The binder covers a patch of helix and adjoining loops on a DUF6455 domain-containing protein from Roseobacteraceae, a surface where glutamates lie among alanines, prolines and a tryptophan. The binder is a nanobody, and both chains are numbered sequentially rather than by an antibody scheme. Every structure and binding effect described here is computed, not measured.

Target: MQRMLGDPARHFFMTRGVARVMGLNLGAAMACGTLDPHHYEEMVTRCRGCALVEACEEWLSARVEVSAAPPPGCCNAATLSRLKAGR

Starting binder: EVQLVESGGGVVQPGGSLRLSCAASGFTFSKVFMYWYRQAAGIERELIATITPSGRTDYVDSVKGRFTISRDNSENTMYLQMNSLRAEDTGLYYCAREKSGTSYEYYWGQGTLVTVSS

Predicted structure:
Amino acid sequence: MQRMLGDPARHFFMTRGVARVMGLNLGAAMACGTLDPHHYEEMVTRCRGCALVEACEEWLSARVEVSAAPPPGCCNAATLSRLKAGR
Amino acid sequence: EVQLVESGGGVVQPGGSLRLSCAASGFTFSKVFMYWYRQAAGIERELIATITPSGRTDYVDSVKGRFTISRDNSENTMYLQMNSLRAEDTGLYYCAREKSGTSYEYYWGQGTLVTVSS
Repeated sequence: MQRMLGDPARHFFMTRGVARVMGLNLGAAMACGTLDPHHYEEMVTRCRGCALVEACEEWLSARVEVSAAPPPGCCNAATLSRLKAGR
Repeated sequence: EVQLVESGGGVVQPGGSLRLSCAASGFTFSKVFMYWYRQAAGIERELIATITPSGRTDYVDSVKGRFTISRDNSENTMYLQMNSLRAEDTGLYYCAREKSGTSYEYYWGQGTLVTVSS
């Protein structure tokens, strides 16, 4: 089975949405140098390859407080956890 | 007390089918995200399927088209229908629920063993 990459705009929103639910501002992280813009582009591309899109979007809509972690199975979990820890 | 109990595992030949069940108690089943994970010997548990409170489903590529997750909220039970089983599907299958929407932690069942061998 071959899986095409997801829509760029949808996954741009999802990537930033997961970060926001975790209390992270990816724009600010890039501006202060804790996130390289090239690595940000890689995050969006990884998200576009994700098989768990429907669950992620519903998970985002269901958050009512800051989350300590990304949704289960998130392709960007390692990067998001690093940024959450202040690296 | 939150409890998750898996059942339905067994030994099958390649190409066979099994249906797993996850009986849930101690929480409002209809309002939670539910997950199936599996663990082969020597490998970390891997997420394979998810079902949302609204009934949306997602699958990792290795099982998509072969496995179907479903839920019956009136019976507080989640299911995994596994068709076209392959040797690489052998492992211990767990159902799981997040402990909270802000937590990294999960409630896990005890697991049910699926063995696919010729």

At the outset, the binder's CDR2 loop lies against target L52, E54, A55 and E58. CDR1 meets target E58, W59 and P72, while CDR3 reaches A68, A69 and P72.

## Candidate 1

Should F29→I bind the target worse than the starting design?

No, it is predicted to bind better, and it becomes the best design so far. Neither side chain at this CDR1 position keeps contact with the target, so the effect is presumably indirect. Binder E98 leaves target P72 and forms a salt bridge with R63, while binder D58 takes over from T50 in packing against target A55.

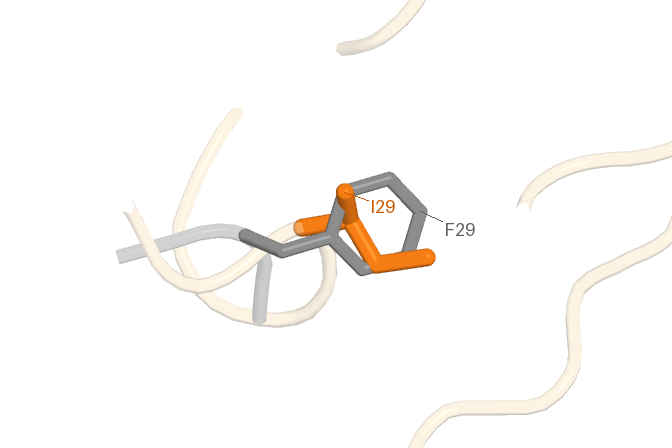
F29→I is shown with the old side chain gray and the new one orange; target residues, blue in close-ups, are too distant to appear here. Dashes in these pictures mark polar contacts in a single prediction; only those that persist from model to model count as bonds in the text.

## Candidate 2

Is F33→M/T52→R/S103→N likely to hurt the interaction?

Yes, the prediction is far worse, with no reliable placement of the binder. Previously, F33 in CDR1 rests against target E58, W59 and A62, and T52 in CDR2 hydrogen-bonds to target E58; S103 in CDR3 has no lasting contact. Losing the ring or crowding the helix with arginine could be responsible.

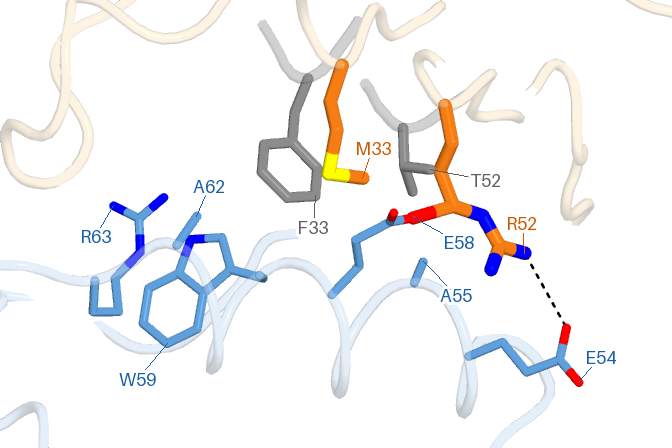
T52→R and F33→M appear with target E54, A55, E58, W59, A62 and R63.

## Candidate 3

Is D58→N an upgrade or a downgrade?

Neither; the computed result is a sideways move. In CDR2, asparagine preserves aspartate's hydrogen bonds to the backbone of target E54 and A55. It adds a hydrogen bond to E54, perhaps offsetting the loss of binder R56's salt bridge to that residue.

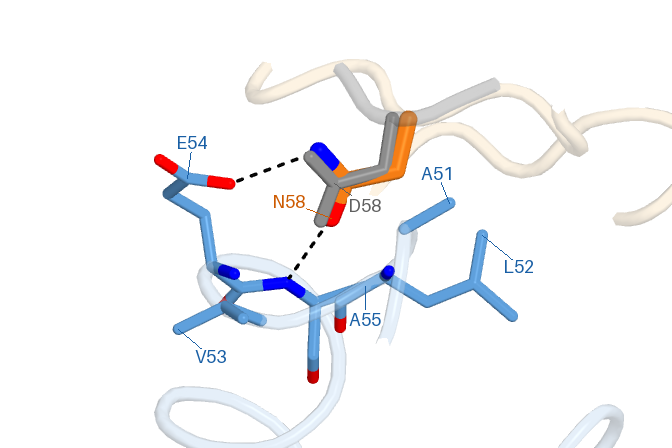
D58→N is shown beside target A51 through A55.

## Candidate 4

Up, down or flat: where does S54→R take binding?

Flat, by prediction. This CDR2 residue keeps its backbone hydrogen bond to target E58 and trades serine's side-chain bond for packing. Despite the opposite charges, no salt bridge appears.

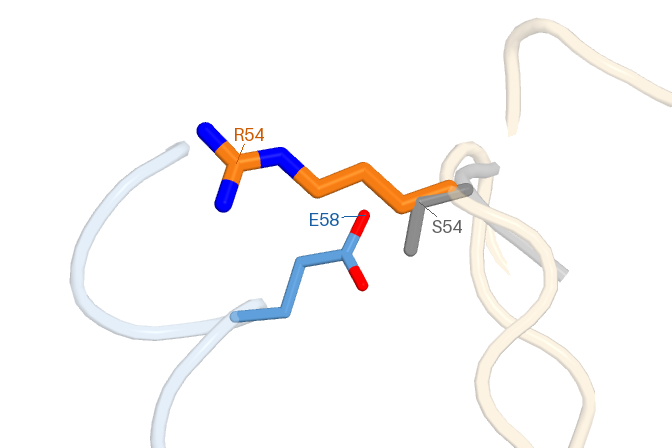
S54→R is shown with target E58.

## Candidate 5

Briefly, what does D58→L do to binding?

It severely impairs predicted binding, leaving the complex without a trustworthy arrangement. Leucine is close to aspartate in size but its side chain cannot accept hydrogen bonds, which suggests that those to the backbone of target E54 and A55 matter.

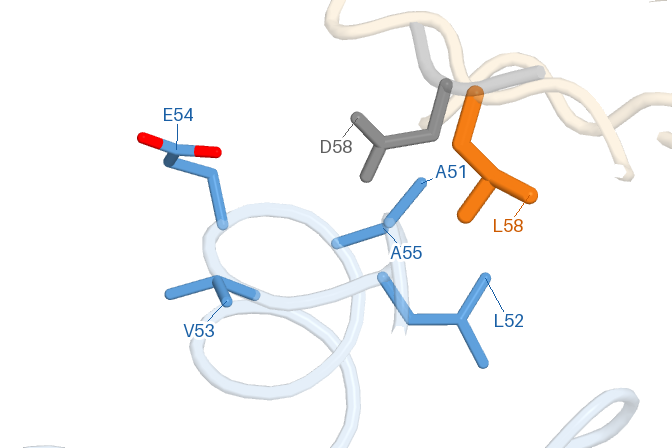
D58→L is shown beside target A51 through A55.

## Candidate 6

Is Y106→L expected to increase affinity?

No, little change is expected. The CDR3 tyrosine lies against target P72, which leucine only grazes, so this ring seems dispensable.

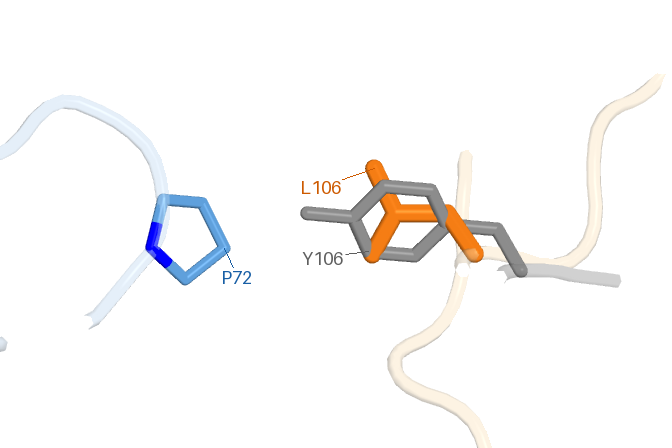
Y106→L is shown with target P72.

## Candidate 7

Should G55→D/T57→L/D58→E bind worse than the best design so far?

No, it is predicted to bind about equally well. CDR2 positions 55 and 57 form no stable contacts before or after. Glutamate at binder position 58 retains the bonds to the backbone of target E54 and A55, though its charge sits near that of E54.

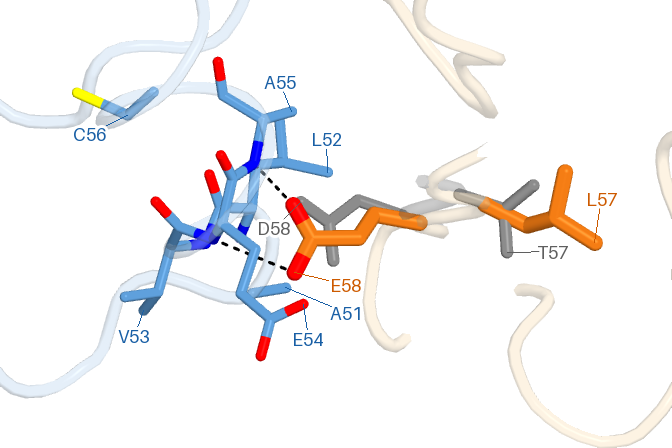
D58→E and T57→L appear with target A51 through C56.

## Candidate 8

Is K99→P likely to harm the interaction?

No, it is predicted to help, and the mutation is carried forward. Neither residue at this CDR3 position engages the target steadily. Binder F33 loses its packing with target A62, as does binder Y104 with target A69, so contacts do not explain the gain. Proline may stiffen the loop in a useful shape.

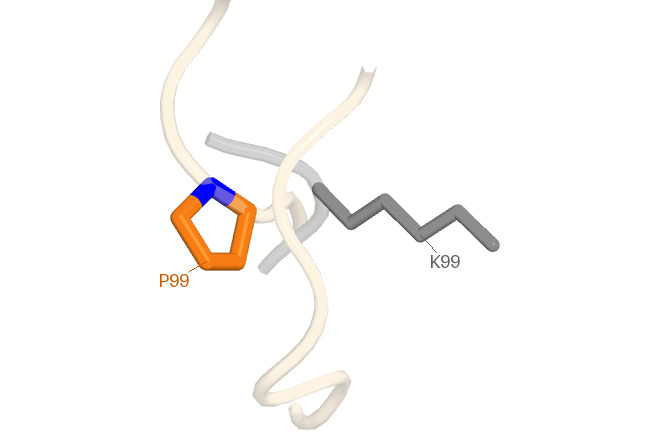
K99→P is shown with no target residue near enough to draw.

## Candidate 9

For binding, is T50→A an upgrade or a downgrade?

A predicted downgrade. The CDR2 threonine only brushes target A55, and alanine is similarly marginal against L52 and A55, while binder L47 gains contact with target L52. These small shifts leave the loss unexplained.

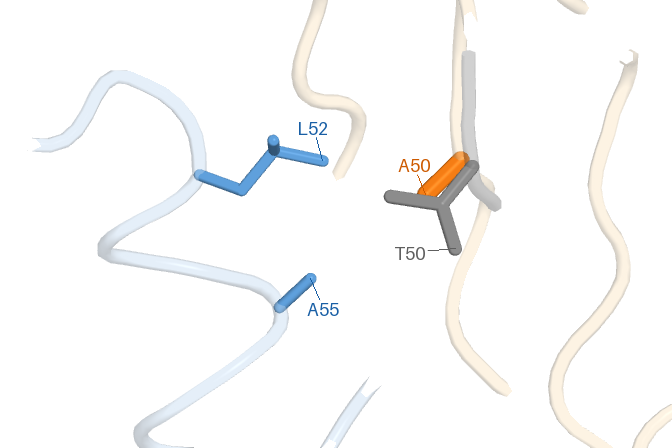
T50→A is shown with target L52 and A55.

## Candidate 10

Does T102→H send binding up or down, or leave it flat?

Computed binding stays flat. In the best design so far, this CDR3 threonine has no consistent partner, and histidine only just reaches target E65.

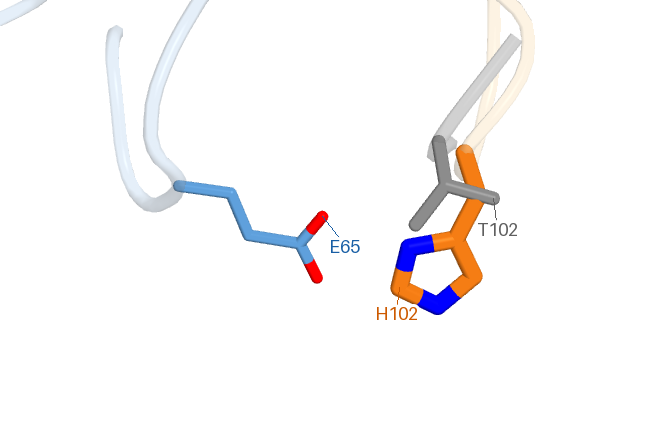
T102→H is shown with target E65.

## Candidate 11

In short, how does T102→S affect binding?

It has essentially no predicted effect. Serine skims target E65, where threonine has no firm contact, suggesting that this side chain contributes little.

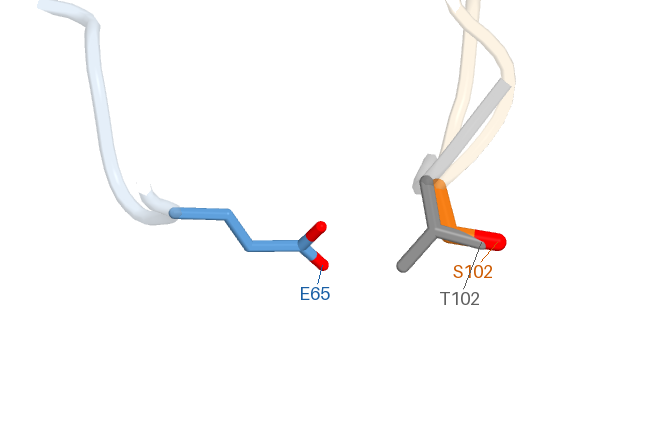
T102→S is shown with target E65.

## Candidate 12

Is D58→E/G101→T/T102→L expected to raise affinity?

No, it is expected to stay about level. Binder E58 adds a hydrogen bond to the backbone of target V53 but gives up packing against A55 and sits near the like charge of E54. In CDR3, where neither original residue holds the target, T101 lightly touches target E65 and L102 stays free.

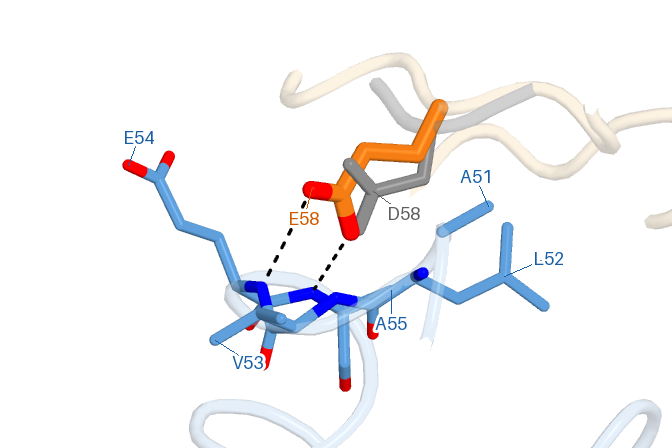
D58→E is shown beside target A51 through A55.

## Candidate 13

Should P53→T bind worse than the best design so far?

Yes, the prediction is worse. The CDR2 proline hardly meets target E58, whereas threonine hydrogen-bonds to it, so the contacts do not account for the decline. Proline's restraint on the loop may be worth more than the added bond.

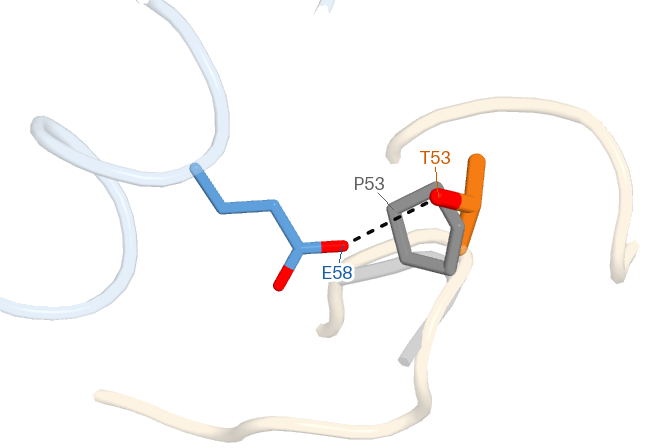
P53→T is shown with target E58.

## Candidate 14

Is T52→K likely to hurt the interaction?

Yes, predicted binding falls sharply, and no convincing bound structure emerges. The binder's threonine fits against target A55 and E58 and hydrogen-bonds to the latter. Lysine, like the arginine in candidate 2, is probably too long for this spot despite its complementary charge.

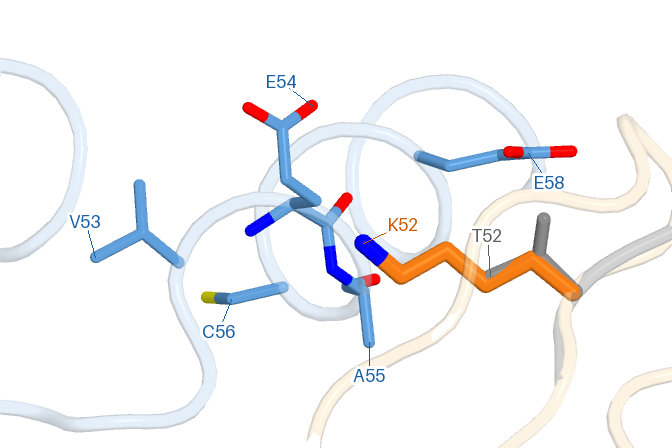
T52→K is laid onto the earlier design's pose, with target V53 through C56 and E58.

## Candidate 15

Is D58→E/G101→P/Y106→L an upgrade or a downgrade?

A predicted upgrade, and all three mutations are kept. Binder E58 bonds to the backbone of target V53 as well as E54 and A55. Unlike the unengaged glycine, P101 rests against target E65 and forms a backbone-to-backbone hydrogen bond with A68. L106 maintains contact with target P72, while framework L47 and D61 gain contacts with target L52 and R3, respectively.

Only G101→P has not appeared in an earlier, neutral candidate, but it is not tested alone, so the credit belongs to the combination.

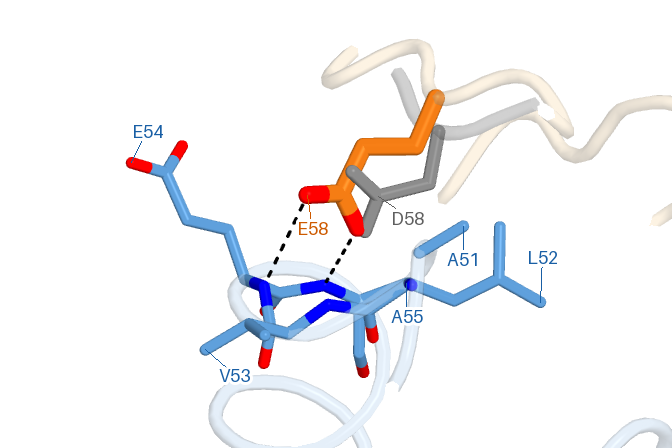
D58→E appears with target A51 through A55.

## Candidate 16

Up, down or flat: how does binding respond to E58→Y/Y59→V/Y104→T in the binder?

Far down, by prediction. Y58 still lies against the target but lacks the bonds to its V53, E54 and A55 backbone. V59 loses a faint contact with target A51 and L52, while T104 touches A68 as well as A69. Binder R56 also loses its salt bridge to target E54, and L47 its packing. The missing hydrogen bonds are a plausible cause, echoing D58→L, though the mutations cannot be separated.

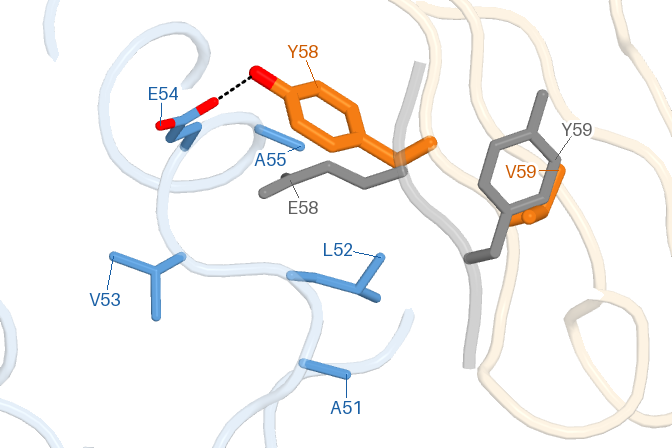
Binder E58→Y and Y59→V appear with target A51 through A55.

## Candidate 17

Briefly, what does Y35→M do to binding?

It greatly impairs modelled binding. Methionine in CDR1 still meets target P72, and binder F33 gains contact with target A55, but binder L106 slips from P72 and D61 from target R3. The rigid tyrosine ring may support the surrounding interface in a way flexible methionine cannot.

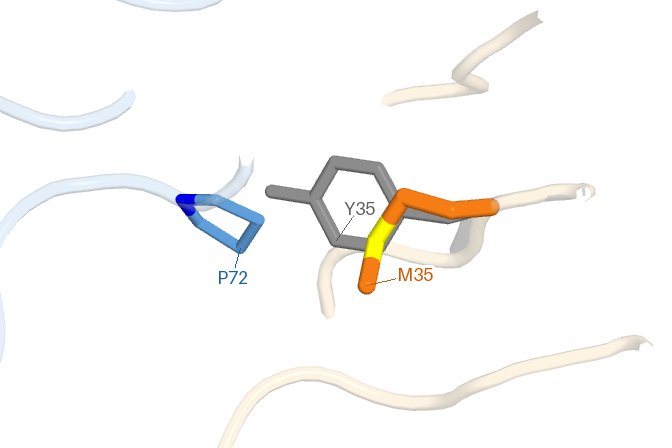
Y35→M is shown with target P72.

## Candidate 18

Is Y104→W expected to increase affinity?

Yes, an increase is expected, and the mutation is kept. The CDR3 tyrosine packs only against target A69. Tryptophan spreads across M22, A68, A69, P70, A77 and S81 and hydrogen-bonds to the A68 backbone. Its broad ring and NH donor appear well matched to this largely nonpolar patch.

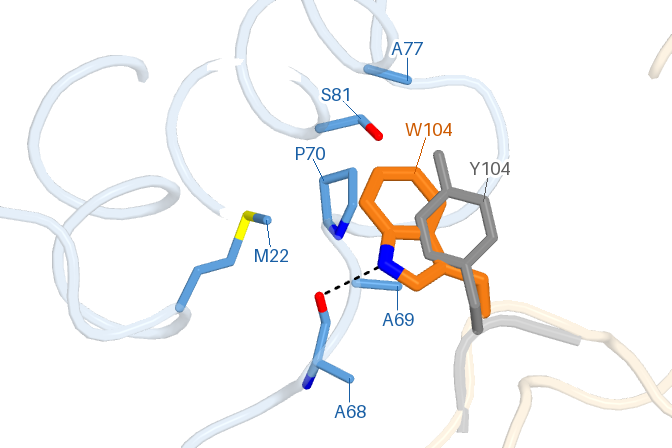
Y104→W is shown with target M22, A68, A69, P70, A77 and S81.

## Candidate 19

Should S54→T bind worse than the best design so far?

No, the prediction is about the same, and serine stays. Threonine retains the hydroxyl and both hydrogen bonds to target E58, and its extra packing there brings no evident benefit.

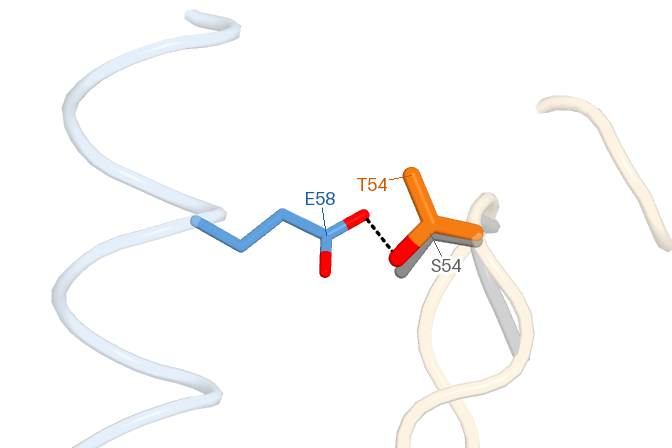
S54→T is shown with target E58.

## Which design is best, and what does the target want?

Candidate 18 is the best overall, carrying F29→I/D58→E/K99→P/G101→P/Y104→W/Y106→L. It is predicted to bind far better than the start, with a confidently modelled interface.

Final binder: EVQLVESGGGVVQPGGSLRLSCAASGFTISKVFMYWYRQAAGIERELIATITPSGRTEYVDSVKGRFTISRDNSENTMYLQMNSLRAEDTGLYYCAREPSPTSWELYWGQGTLVTVSS

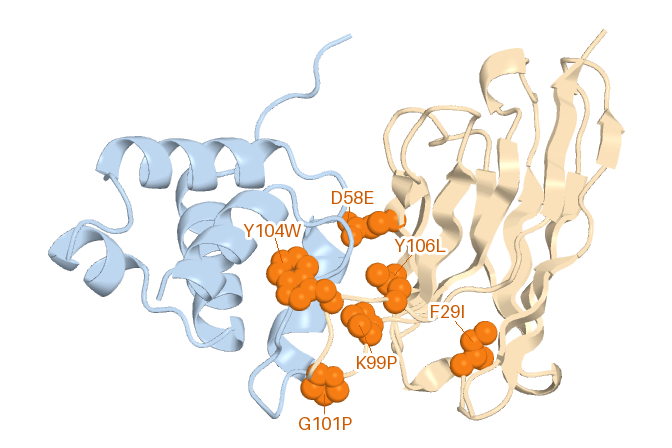
The whole final complex shows the target in pale blue, the binder in pale orange and the side chains that differ from the start as orange spheres.

Along the target's helix, the predictions favor a hydrogen-bond acceptor at binder position 58, whether aspartate, asparagine or glutamate, facing the backbone of target E54 and A55. Compact T52 bonds to target E58, with F33 packing nearby and R56 supplying salt bridges. Over the target's loop, they favor aromatic Y35 against P72 and tryptophan at binder position 104 around A69. Isoleucine at 29 and prolines at 53 and 99 seem to help indirectly, while proline at 101 is favored as part of a combination. Binder positions 54, 102 and 106 tolerate the substitutions tried.

The predictions argue against leucine or probably tyrosine at binder position 58, long basic side chains at 52, methionine at 35, alanine at 50, and trading the proline at 53 for threonine.